The target is a bacterial polyketide cyclase, or possibly one domain of it. The site spans helices, strands and loops, and combines aromatic and aliphatic side chains with a number of charged ones.

Target sequence: MSIFEIAEHFFKACESGEGWDGCAKYCIPDATFSAEASGLDALGTLKEYADWMGDLYDNVSSASYKIKGFAADETRDTVLAYAVFSATPKNKEKTFSTNYVYSIEFNGEQIIHVTKIWNDGYKIWND

The starting design is a 78-residue minibinder that meets this site with two helices: SDEEEAAYDFMVAMYQTLIKHLARNIEEAKQEIAALLASGDGERNPEELRRKRRRLARLETRLANLIREYARFLERNQ

Every structure here is computed, and every effect on binding is a judgment drawn from the modelled interface rather than a measurement. Substitutions always refer to the binder, and the starting design is the best design so far until a variant replaces it.

Against the target, the E3L/E4P/F10H/L66I form is predicted to perform far worse than the starting design. Binder F10, in helix 1, originally lies among target L56, F85, A87, F96 and W118, a hydrophobic pocket that probably suits polar histidine poorly. E3L also removes a salt bridge to target K123, and proline may disturb the helix. The variant cannot be placed reliably on the target, and no one substitution can be blamed.

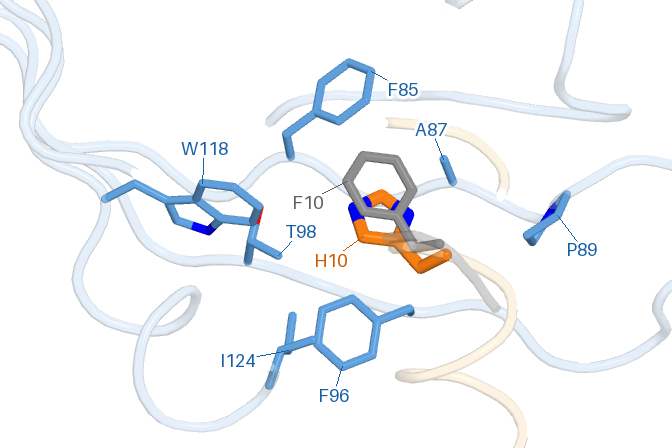
F10H near target F85, F96 and W118, with the old side chain gray, the new one orange and target residues blue. Each close-up shows one of several predicted models, with close polar atoms joined by dashes; only those that persist from model to model count as bonds in the text.

With F10D alone, the binder is expected to bind far less tightly. Its position on the target becomes uncertain, but the loss can be assigned to position 10. The likely cause is that aspartate gives up the ring's hydrophobic contacts and brings a charge that is costly to bury.

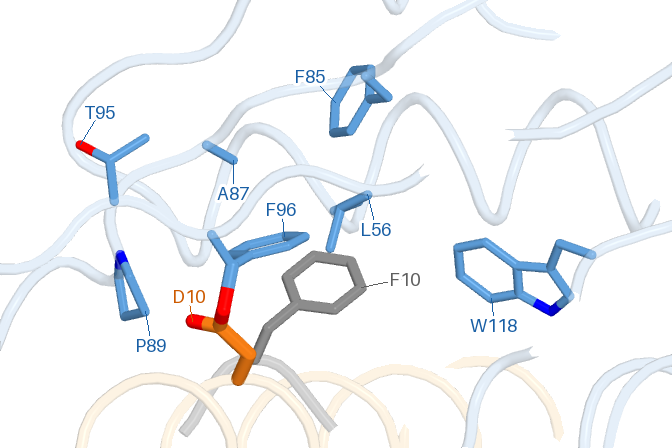
F10D beside target L56, F85, F96 and W118.

In brief, the prediction for L18D is far worse. Binder L18, further along helix 1, rests against target G39, L40, L43 and W52. Aspartate exchanges these contacts for a hydrogen bond to W52. Elsewhere, binder K20 gains a salt bridge to target D58, while binder A7, M11 and R62 lose contacts. The new polar interactions apparently cannot replace leucine's nonpolar fit.

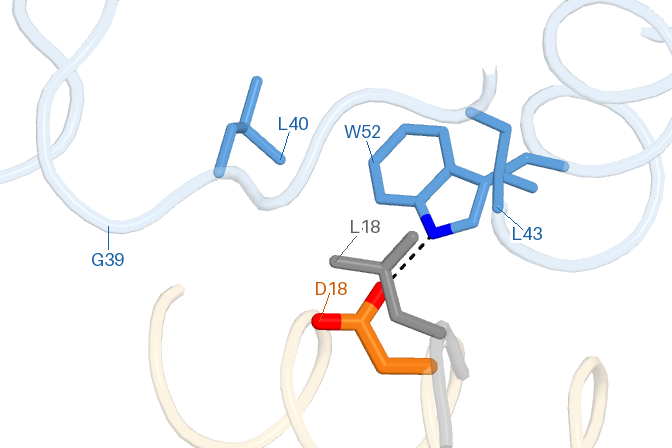
L18D beside target G39, L40, L43 and W52.

Predicted engagement of the target by the Y15F/T17Y/L18Q/L59T variant wanes sharply. Binder Y15 and L59 only graze the target to begin with, whereas T17 lies against target W52, D55 and L56 and hydrogen bonds to N59. Crowding by tyrosine at 17 and polarity at 18 are both plausible causes, with no dependable complex to distinguish them.

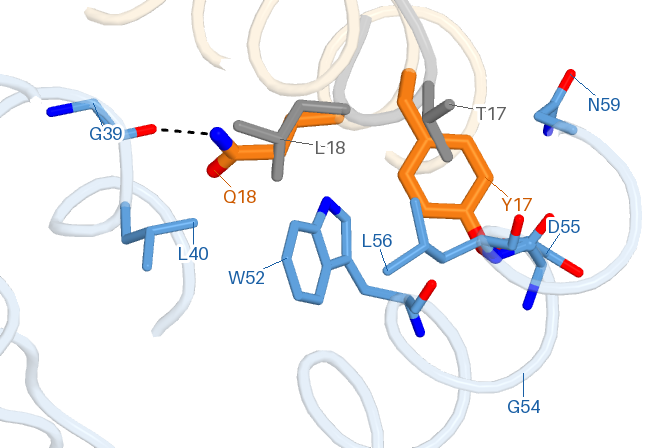
T17Y and L18Q with target L40, W52, D55, L56 and N59.

Against the best design so far, the L18Q variant loses heavily on predicted affinity. Again no clear binding mode emerges, so this substitution could by itself account for the preceding result. Because neutral glutamine fails as aspartate does, the problem seems to go beyond charge: the patch around target L40, L43 and W52 appears to need a hydrophobic partner.

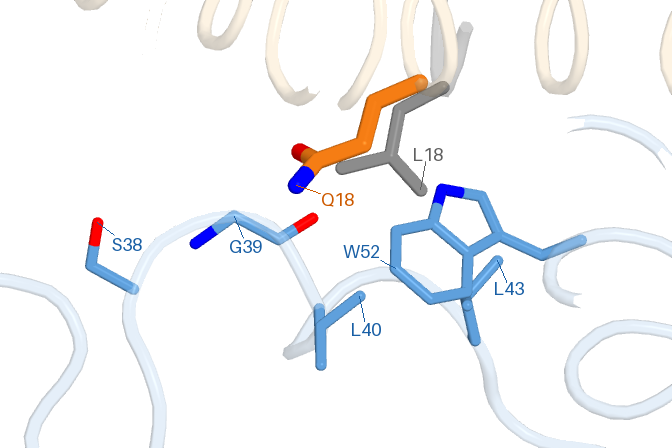
L18Q beside target G39, L40, L43 and W52.

The E4A/A7F/Y8F/I67V form is computed to perform on a par with the starting design and is not kept. Binder F7 retains alanine's contacts with target F96 and I124 and also reaches D120, while E4A removes a negative charge near target D127. In helix 2, however, binder F73 and R76 lose contact with target I124 and W125. Gains and losses may cancel, but there seems to be room for a ring at position 7.

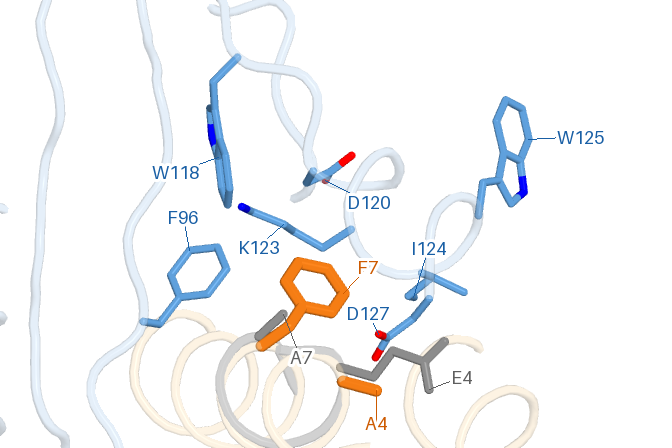
A7F and E4A with target F96, D120, I124 and D127.

With M11Q/A13I, the binder is expected to bind about as tightly as before. Binder M11 contacts target W118, D120 and I124, of which glutamine keeps only I124. Isoleucine at 13 adds target N59 to the existing P89 contact. Position 11 seems more tolerant of polarity than 10 or 18, although A13I could be masking a cost. Neither substitution is retained.

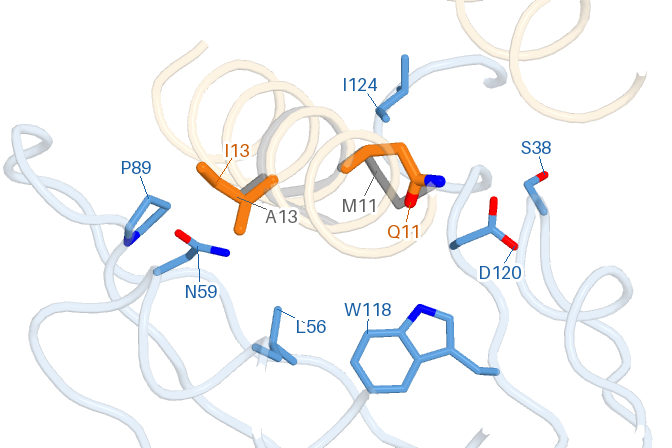
M11Q and A13I with target N59, P89, W118, D120 and I124.

The computed verdict on F10Q/N77R is far worse. Binder N77 originally only skirts target I124 and W125, so suspicion falls on the loss of the F10 ring from its pocket. The modelled complex is too uncertain to confirm this, but the inference agrees with the other polar replacements at position 10.

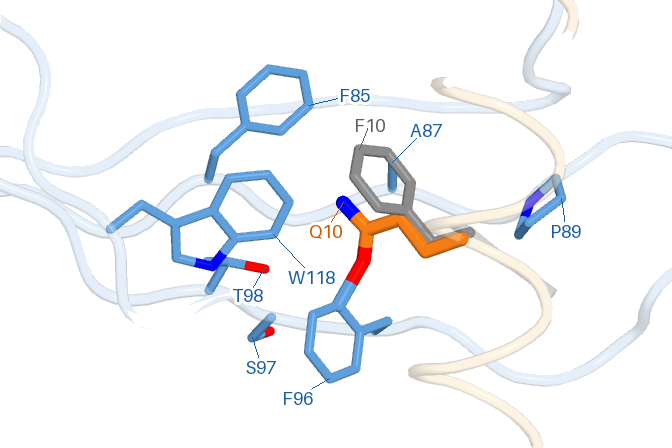
F10Q beside target F85, A87, F96 and W118.

Modelled engagement by the E3G/R62K variant is essentially unchanged. The salt bridges from binder E3 to target K123 and from binder R62 to target E48 both disappear, and the new lysine lies against target A42. These ion pairs appear dispensable, as is common where water competes for charged groups. The starting design remains the best design so far.

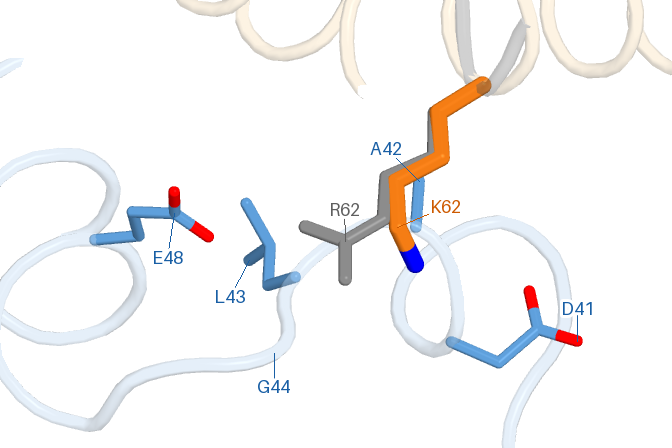
R62K near target D41, A42 and E48.

Against that design, the T17G/L22M variant loses on predicted affinity. Glycine gives up threonine's hydrogen bond to target N59 and its close fit against W52, D55 and L56, while binder position 22 stays at the margin of the interface. Lost contact at 17, perhaps compounded by glycine's low helix propensity, is the likelier explanation.

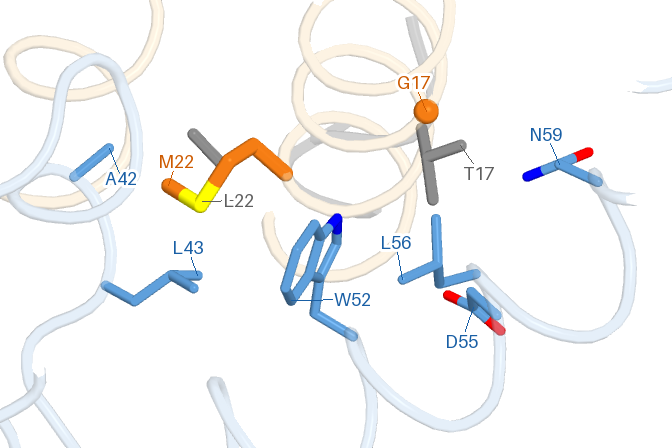
T17G and L22M with target A42, L43, W52, D55, L56 and N59.

The E3L/M11R/T17S/R55F form is predicted to perform worse than the best design so far. Binder R11 gains a salt bridge to target D120, but those from binder positions 3 and 55 to target K123 and E48 are lost. Serine at 17 hydrogen bonds to target W52 without reproducing threonine's wider contacts. A smaller residue at 17 again accompanies a loss, although its share cannot be separated.

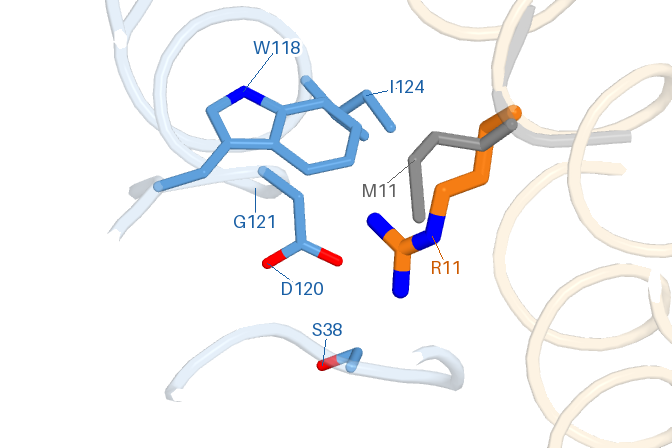
M11R beside target W118, D120 and I124.

With H21D, the binder is expected to bind more tightly, and the substitution is carried forward. Binder H21, in helix 1, contacts target D51 and W52 and hydrogen bonds to D55 and the E48 backbone. Aspartate lies against target W52 and D55, loses those hydrogen bonds and brings a like charge close to D55. Binder T17 also loses contact with target L56. These contacts do not explain the gain.

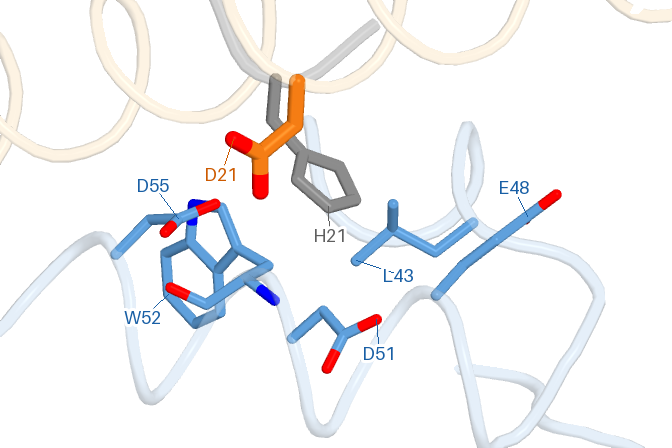
H21D beside target E48, D51, W52 and D55.

In a word, the prediction for T17I/R55Y is better. Isoleucine is branched like threonine but larger and nonpolar; it gives up the hydrogen bond to target N59 and fits against W52, D55, L56 and N59. In helix 2, tyrosine replaces the salt bridge to target E48 with a hydrogen bond. Binder Y15 and L66 gain contacts with target G39 and A42, respectively, as binder M11 and M14 leave target W118. Better coverage of target W52 and L56 is a reasonable explanation, though neither substitution is tested alone. Both join H21D in the best design so far.

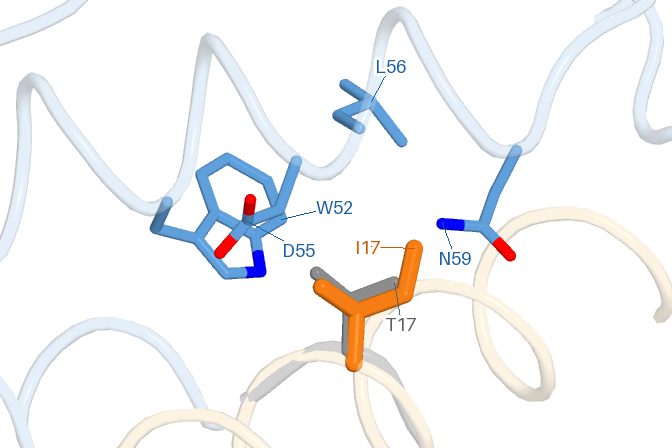
T17I beside target W52, D55, L56 and N59.

Predicted engagement by the A7K variant persists at about the same level. Lysine keeps the contact with target F96 and exchanges I124 for D120, without forming a salt bridge. As in the variant containing A7F, binder F73 and R76 lose their contacts with target I124 and W125. Position 7 thus accepts a long, charged side chain with no evident benefit, and alanine stays.

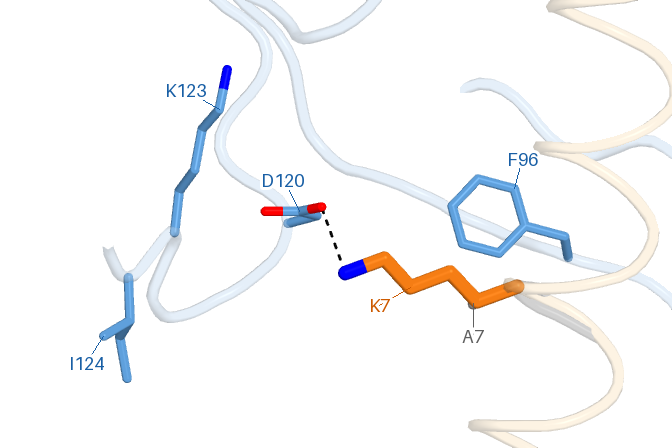
A7K beside target F96, D120, K123 and I124.

Against the best design so far, the A6W/N25H variant loses by a wide margin on computed affinity. Tryptophan meets the same target residues as alanine, K94 and F96, and histidine at 25 settles against target E48. Meanwhile, binder D9 loses its close contact with target K92, and binder F10 with target A87. Bulk at position 6 may unseat this part of helix 1, but the modest contact changes only partly explain so large a loss.

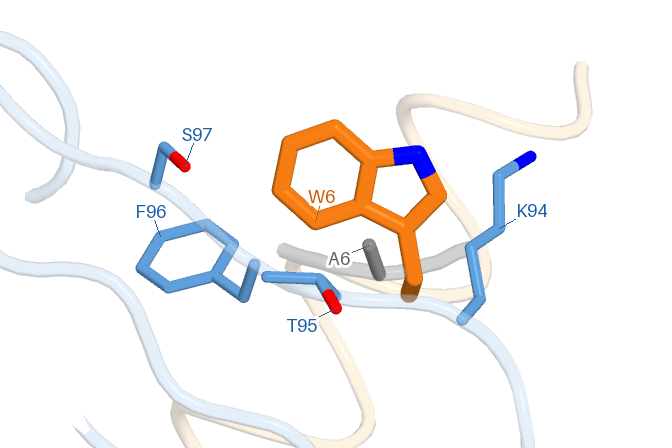
A6W beside target K94, T95, F96 and S97.

The A7L/D9E/I17Y/L22V form is predicted to perform far worse than the best design so far. Its placement is too doubtful for new contacts to be read. Position 7 has tolerated larger residues, D9E keeps the charge that pairs with target K92, and binder L22 is peripheral. That leaves tyrosine at 17, possibly too bulky for the surface around target W52 and L56, as the main suspect, although both of its appearances involve other substitutions.

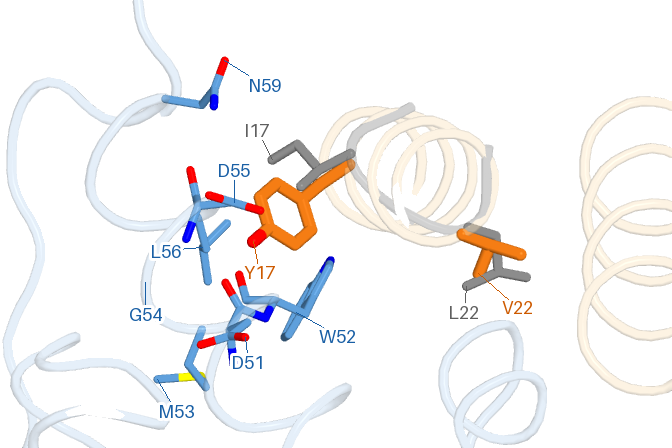
I17Y and L22V, laid onto the earlier design's pose, with target W52, D55, L56 and N59.

With E3D/A7W/A13V/R58S, the binder is expected to bind more tightly, and all four substitutions are kept. Binder W7 lies against target F96 and I124 and hydrogen bonds to the D120 backbone, an interaction unavailable to an alanine or phenylalanine side chain. Valine at 13 restores a contact with target P89 that alanine no longer holds steadily. Binder D3 only brushes target K123, and S58 has no stable partner. Elsewhere, binder E4 gains contact with target I124, and binder Y55 and R62 add interactions with target E48, while binder D21 eases away from target W52 and D55. W7 and V13 are the most plausible contributors, but neither is isolated.

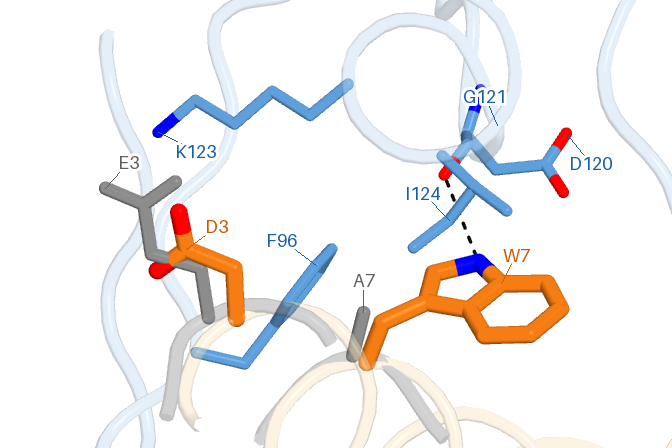
A7W and E3D with target F96, D120, K123 and I124.

This variant is the best design overall. It carries E3D/A7W/A13V/T17I/H21D/R55Y/R58S, has a confidently modelled interface and is predicted to bind far better than the starting design.

Final sequence: SDDEEAWYDFMVVMYQILIKDLARNIEEAKQEIAALLASGDGERNPEELRRKRRYLASLETRLANLIREYARFLERNQ

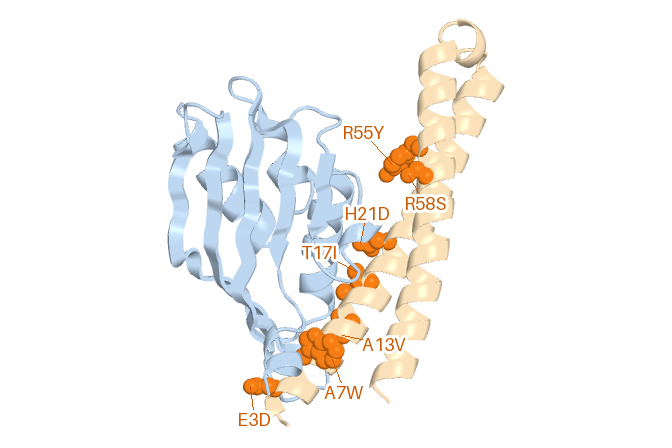
The final complex, with the target pale blue, the binder pale orange and side chains that differ from the start as orange spheres.

The predictions favor a binder that presents a hydrophobic face along helix 1. The clearest preferences are phenylalanine at 10, among target L56, A87, F96 and W118, and leucine at 18, against target G39, L40, L43 and W52. Binder M14 lies between them, although it is never varied. On the weaker evidence of combined substitutions, the predictions also favor a medium-sized, branched nonpolar residue at 17, tryptophan at 7, valine at 13 and, in helix 2, tyrosine at 55 facing target E48. Aspartate is preferred to histidine at 21, for reasons that remain unclear.

The main things to avoid are polar or charged residues at binder positions 10 and 18, and more tentatively glycine, serine or tyrosine at 17 and a bulky residue at 6. The salt bridges from binder positions 3 and 62 appear expendable, and added polar contacts are not expected to make up for a lost hydrophobic anchor.